# Mutating an antibody Fv against a ubiquinone-binding protein

The target is a ubiquinone-binding protein from Alphaproteobacteria.

Target sequence: MPRIRVSETLPFSAMQIYDLVIDVEKYPQFLPWCVKARAWDQQPGQFLAELTVSFKGLRESFQTLDVVVPGKKVEINLKSGPFQYLVSTWIFTENNGTTSVDFFIDFKFDSRMKEMIMGPVFSQVSKQMIGAFRKRAQALYGQGGR

Starting antibody: VH: EVKLEESGGGLVQPGGSMKLSCAASGFTKNNNQRDWVRQSPEKGLEWVAEIEDKDKEDAIHYAESVKGRFTVSRDDSKSSVYLQMNSLRAEDTGIYYCSGLALLYWGQGTLVTVSA VL: QVVLTQSPGIMSASPGEKVTITCSASSSLDFIYWFQQKPGTSPKLWIYSTSELVSGVPARFRGSGSGTSYSLTISRMEAEDAATYYCQQRLEDPTTFGGGTKLEIK

Antibody residues are marked HC (heavy chain) or LC (light chain) and numbered sequentially along each chain; unmarked residues are the target's. All structures are predicted, and each effect comes from comparing modelled interfaces rather than from measurement.

## HC Ala102 to Ile, LC Phe31 to Val

Problem: What follows from enlarging a CDR-H3 side chain while shrinking one in CDR-L1?

Solution: The variant ranks higher and becomes the parent sequence. HC Ala102 touches only Leu58, whereas isoleucine also reaches Phe55 and Lys56, plausibly filling a hydrophobic space. LC Val31 gives up most of the phenylalanine's contact with Pro120 and Val121. Nearby, HC Glu50 gains a salt bridge to Lys56, while several Gly57 contacts disappear.

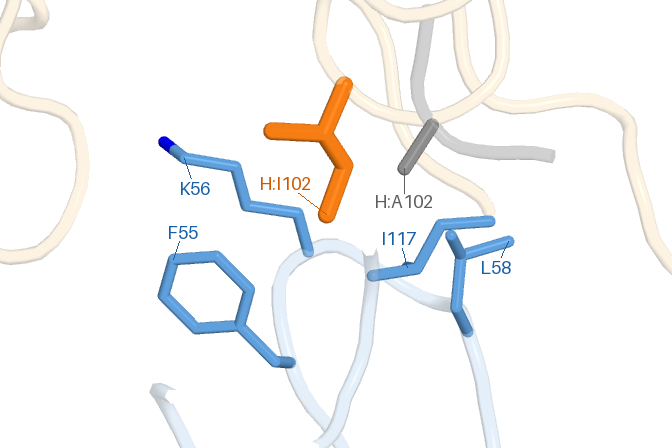
HC Ala102 to Ile beside Phe55, Lys56, Leu58 and Ile117, with the old side chain gray, the new orange and target residues blue. Only one of the repeated predictions is pictured each time, with dashes for its possible hydrogen bonds; the discussion ignores those that don't recur across predictions.

## HC Asn31 to Phe, LC Asp30 to Trp

Problem: Do aromatics suit these polar positions in CDR-H1 and CDR-L1?

Solution: Predicted binding is far weaker, so the parent sequence stays. HC Asn31 only grazes Leu58, and LC Asp30 skims Gln124, Lys127 and Gln128. Tryptophan may suit that polar patch poorly, but the variant cannot be placed reliably, leaving the cause uncertain.

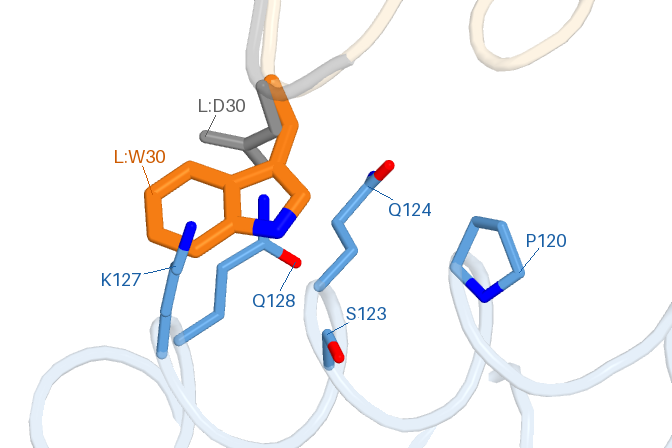
LC Asp30 to Trp, laid onto the parent sequence's pose near Gln124, Lys127 and Gln128.

## LC Tyr33 to Arg, LC Glu52 to Lys, LC Arg90 to Trp

Problem: How do positive charges in CDR-L1 and CDR-L2 fare alongside a CDR-L3 tryptophan?

Solution: This variant is expected to be a stronger binder and is carried forward. LC Arg90 hardly meets the target, but tryptophan's broad ring lies against hydrophobic Phe55, Ile117, Pro120 and Val121. LC Lys52 forms a salt bridge with Glu115, where glutamate has no lasting contact. Together these probably outweigh losing LC Tyr33's contact with Pro120.

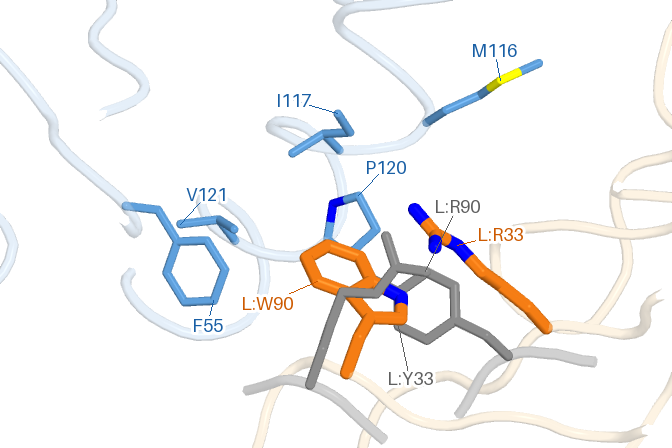
LC Arg90 to Trp and LC Tyr33 to Arg, with Phe55, Met116, Ile117, Pro120 and Val121.

## HC Asn31 to Asp, HC Asp53 to Ala

Problem: What if CDR-H1 gains an acid and CDR-H2 loses one?

Solution: Predicted binding is stronger, and both mutations are kept. HC Ala53 retains the aspartate's Gly57 contact, adds Leu58 and makes a backbone-to-backbone hydrogen bond with Lys56. A small, neutral side chain may let the loops approach more closely. HC Asp31 remains peripheral.

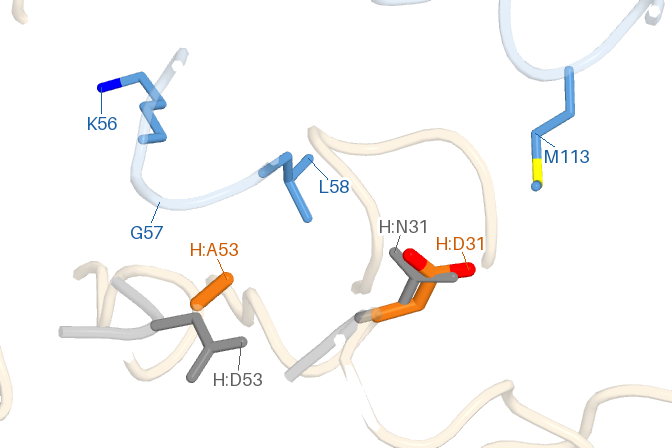
HC Asp53 to Ala and HC Asn31 to Asp, with Lys56, Gly57, Leu58 and Met113.

## HC Glu57 to Asp, LC Val54 to Ala

Problem: Does trimming side chains in CDR-H2 and CDR-L2 matter?

Solution: The variant ranks about the same and is not adopted. Neither acid at HC position 57 engages the target steadily. LC Ala54 merely brushes Arg112, and LC Leu45 picks up Met116 without evident benefit.

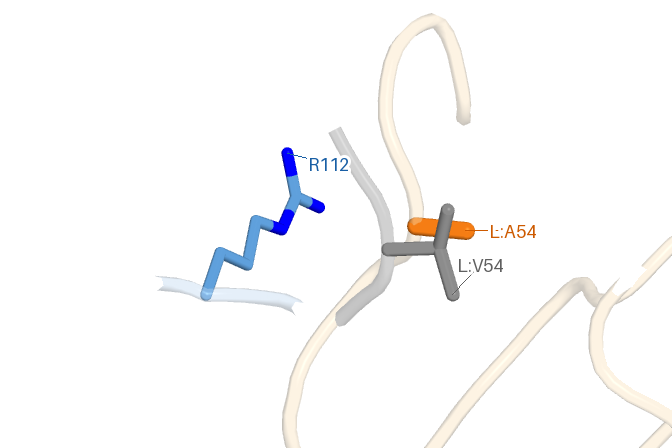
LC Val54 to Ala near Arg112.

## HC Leu101 to Phe, HC Ile102 to Arg, LC Leu91 to Ile

Problem: How does CDR-H3 take a ring and a charge, with altered branching in CDR-L3?

Solution: The variant ranks far lower and is dropped. No dependable binding arrangement emerges. In the parent sequence, the HC pair covers Phe55, Lys56 and Leu58, while LC Leu91 meets Pro120 and Val121. Arginine amid hydrophobic residues and beside positive Lys56 is a plausible culprit, though it is not tested alone.

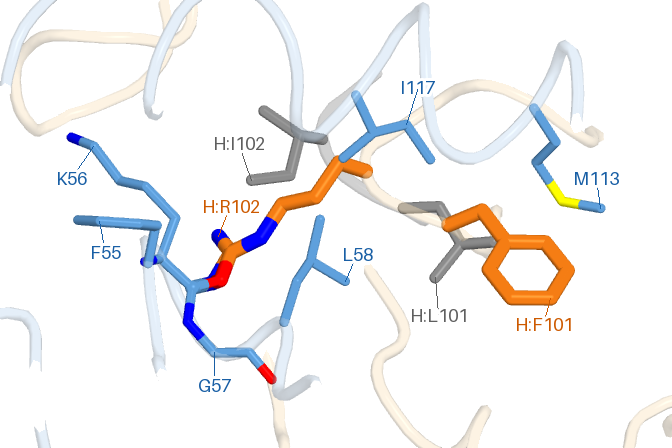
HC Ile102 to Arg and HC Leu101 to Phe, with Phe55, Lys56, Leu58 and Ile117.

## HC Leu104 to Val, LC Asp93 to Tyr

Problem: What comes of a shorter CDR-H3 side chain and an aromatic replacing a CDR-L3 acid?

Solution: Predicted binding is weaker, and neither mutation is kept. HC Val104 still meets Met116 but trades Ile117 for Met113. LC Tyr93 offers Lys56 a hydrogen bond in place of a salt bridge. Either the shifted packing or the lost charge pairing could be responsible.

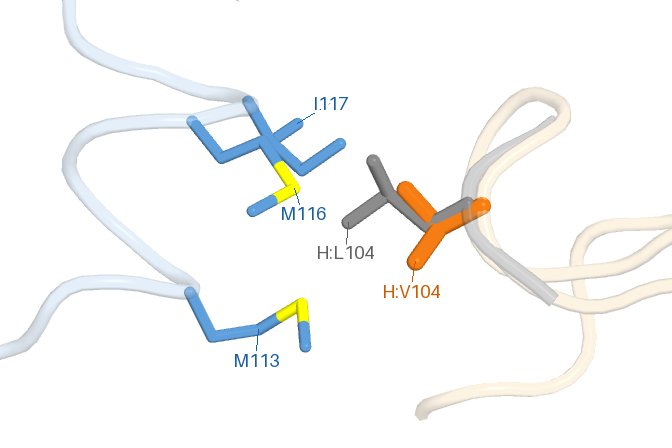
HC Leu104 to Val beside Met113, Met116 and Ile117.

## HC Asp55 to Gln, LC Arg33 to Met

Problem: What happens when CDR-H2 and CDR-L1 each lose a charge?

Solution: This variant is expected to be a weaker binder, so the parent sequence stands. HC Gln55 touches Gly57 but lacks the aspartate's salt bridge to Arg59. LC Met33 rests on Pro120, where arginine only skims Met116, and LC Trp90 loses Ile117. New contacts, including HC Leu101 with Ile117, apparently fail to compensate.

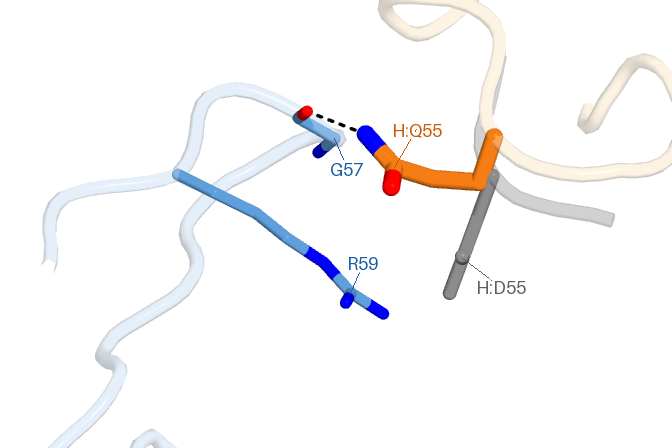
HC Asp55 to Gln with Gly57 and Arg59.

## HC Leu103 to Phe, LC Leu29 to Val, LC Val54 to Ala

Problem: What does resizing hydrophobic residues in CDR-H3, CDR-L1 and CDR-L2 do?

Solution: The variant ranks higher and becomes the parent sequence. The mutated residues' contacts do not explain why: the only one is LC Ala54's faint touch on Arg112. The effect may be indirect, since LC Arg33 now hydrogen-bonds to the Met116 backbone, LC Leu45 meets Met116 and LC Lys52 settles against Glu115.

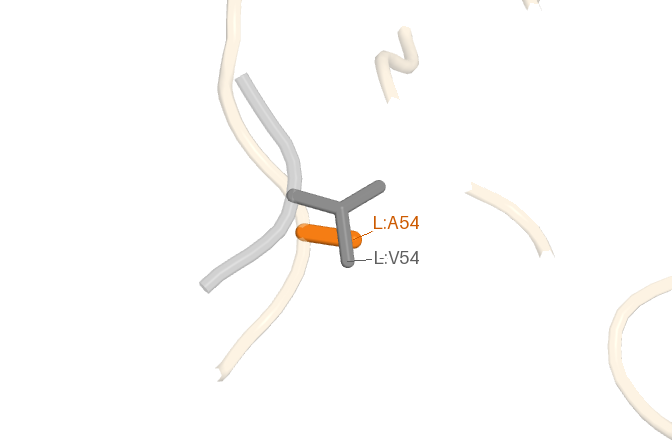
LC Val54 to Ala, with no target residue close enough to draw.

## HC Tyr105 to Asp, LC Arg33 to Phe, LC Ser49 to Trp

Problem: How does a CDR-H3 acid combine with aromatics in CDR-L1 and CDR-L2?

Solution: Predicted binding is much weaker, and the variant is discarded. Phenylalanine cannot reproduce LC Arg33's hydrogen bond to Met116, and tryptophan may crowd Glu115 and Pro120, which LC Ser49 just reaches. HC Tyr105 has only a faint Met113 contact to lose. Without a trustworthy modelled complex, these remain guesses.

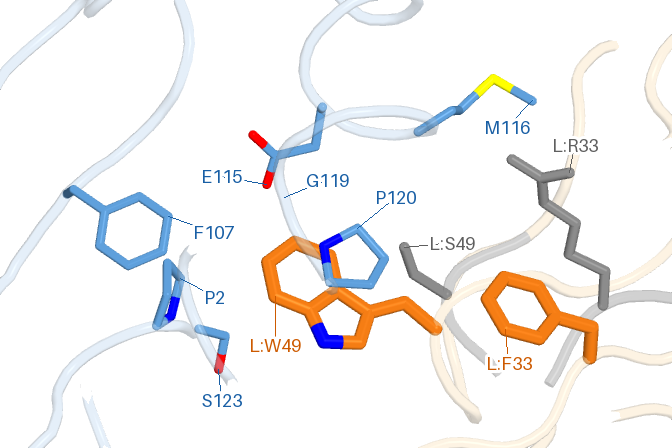
LC Ser49 to Trp and LC Arg33 to Phe near Glu115, Met116, Gly119 and Pro120.

## HC Glu52 to Tyr, HC Tyr105 to Leu, LC Leu91 to Tyr

Problem: What if CDR-H2 and CDR-L3 gain tyrosines while CDR-H3 loses one?

Solution: The variant ranks far lower and is set aside. In the parent sequence, HC Glu52 already lies against Lys56, and LC Leu91 against Pro120 and Val121. Bulkier rings might not fit, but the variant's placement is too uncertain to tell.

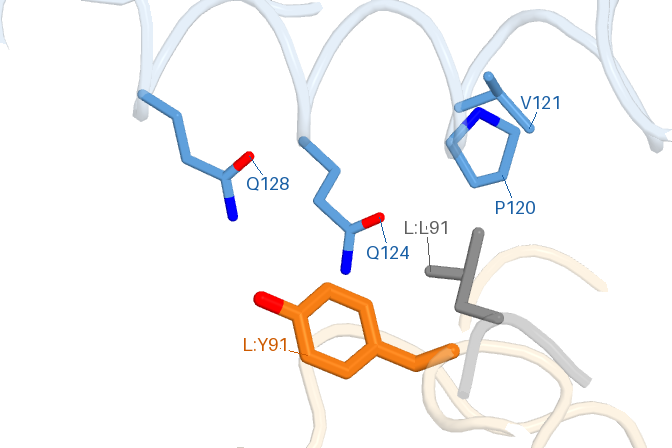
LC Leu91 to Tyr, laid onto the parent sequence's pose near Pro120, Val121, Gln124 and Gln128.

## LC Val29 to Leu, LC Arg33 to Tyr

Problem: What is the effect of restoring two starting residues in CDR-L1?

Solution: Predicted binding is weaker, so the parent sequence remains. Tyrosine preserves the hydrogen bond to the Met116 backbone, yet HC Leu104 loses Ile117, LC Trp90 loses Pro120 and LC Lys52 no longer nestles against Glu115. These CDR-L1 positions may influence how other residues sit.

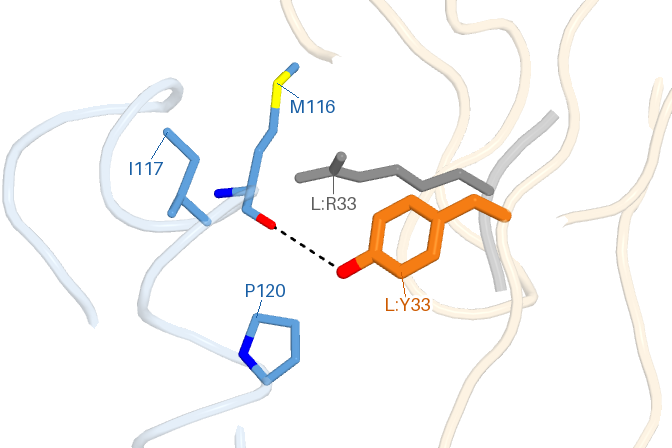
LC Arg33 to Tyr with Met116, Ile117 and Pro120.

## HC Glu50 to Lys, LC Leu91 to Met

Problem: How does a CDR-H2 charge reversal fare with a CDR-L3 methionine?

Solution: The variant is expected to be a far weaker binder and is not kept. HC Glu50's salt bridge gives way to a positive charge beside Lys56, and HC Ala53 loses its backbone hydrogen bond and Leu58 contact. Repulsion is the likely cause, since LC Met91 keeps Pro120 and Val121 and adds Gln124.

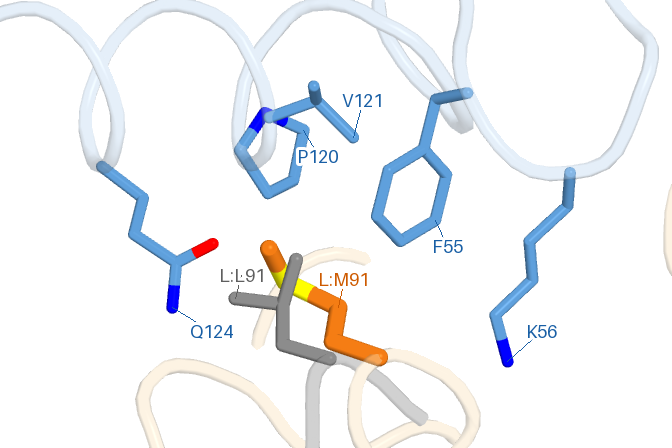
LC Leu91 to Met with Phe55, Lys56, Pro120, Val121 and Gln124.

## HC Tyr105 to Phe, LC Leu91 to Phe

Problem: Do phenylalanines suit CDR-H3 and CDR-L3 here?

Solution: The variant ranks lower, leaving the parent sequence in place. HC Phe105 engages Met113 more fully, and LC Phe91 adds Phe55 and Gln124 to the leucine's contacts. LC Glu92, however, loses its hydrogen bond to Gln124, which may cost more than the extra packing supplies.

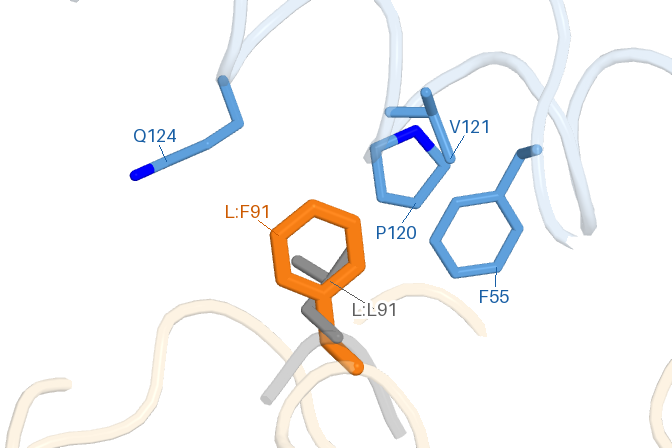
LC Leu91 to Phe with Phe55, Pro120, Val121 and Gln124.

## HC Asp31 to Thr, HC Glu50 to Tyr, LC Leu91 to Met

Problem: What if the CDR-L3 methionine accompanies neutral replacements for acids in CDR-H1 and CDR-H2?

Solution: Predicted binding is essentially unchanged, and the parent sequence is retained. HC Tyr50 loses the salt bridge but still lies against Lys56, HC Thr31 stays marginal, and LC Met91 again adds Gln124. This suggests that HC Lys50 hurts mainly through repulsion, and that the salt bridge itself is replaceable.

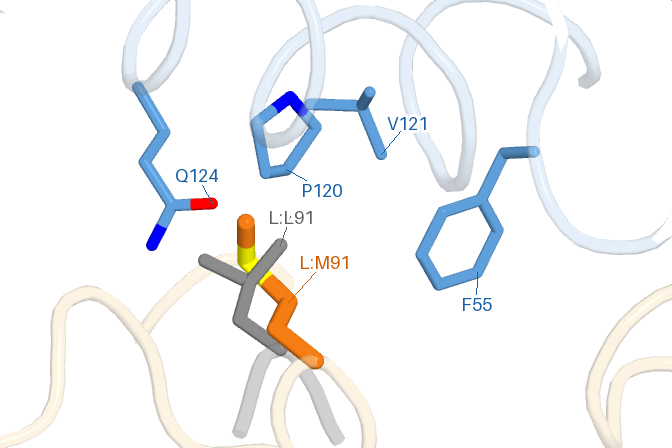
LC Leu91 to Met beside Phe55, Pro120, Val121 and Gln124.

## HC Glu52 to Met, HC Ala53 to Tyr, HC Leu104 to Phe

Problem: How do CDR-H2 and CDR-H3 respond to more hydrophobic bulk?

Solution: The variant ranks much lower and is dropped. HC Met52 still touches Lys56, but HC Tyr53 loses the alanine's backbone hydrogen bond and Leu58 contact. HC Phe104 trades Ile117 for Met113, and LC Arg33's hydrogen bond to Met116 disappears. The rings may push the surfaces out of register.

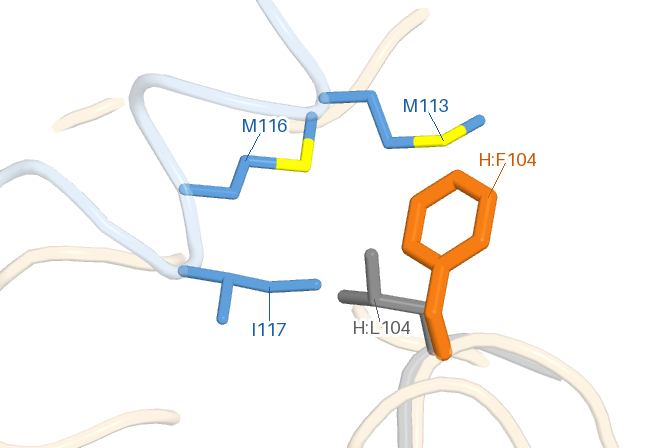
HC Leu104 to Phe with Met113, Met116 and Ile117.

## What the predictions favor

The best design is the parent sequence established by HC Leu103 to Phe, LC Leu29 to Val and LC Val54 to Ala. It ranks far higher than the start, with a confidently predicted interface.

Final sequence: VH: EVKLEESGGGLVQPGGSMKLSCAASGFTKNDNQRDWVRQSPEKGLEWVAEIEAKDKEDAIHYAESVKGRFTVSRDDSKSSVYLQMNSLRAEDTGIYYCSGLIFLYWGQGTLVTVSA VL: QVVLTQSPGIMSASPGEKVTITCSASSSVDVIRWFQQKPGTSPKLWIYSTSKLASGVPARFRGSGSGTSYSLTISRMEAEDAATYYCQQWLEDPTTFGGGTKLEIK

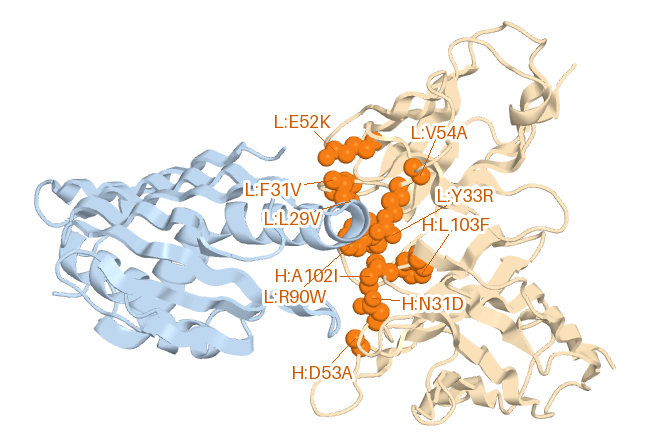
The final complex, with the target pale blue, the antibody pale orange and side chains that differ from the start as orange spheres.

Because mutations come in groups, individual preferences are inferred. The predictions favor a hydrophobic center: HC Ile102 and LC Trp90 share Phe55 and Ile117, HC Leu101 covers Leu58, HC Leu104 meets Met116 and Ile117, and LC Leu91 joins LC Trp90 over Pro120 and Val121.

Around it, they favor complementary charges: HC Glu50 and LC Asp93 for Lys56, HC Asp55 for Arg59, and LC Lys52 for Glu115. Tyrosine also appears tolerated at HC position 50. Small HC Ala53 pairs with the Lys56 backbone, LC Arg33 hydrogen-bonds to the Met116 backbone, and LC Glu92 to Gln124.

They disfavor positive charge near Lys56, removing the acids at HC position 55 and LC position 93, resizing HC Leu104, and aromatics at HC position 53 or LC positions 33 and 91.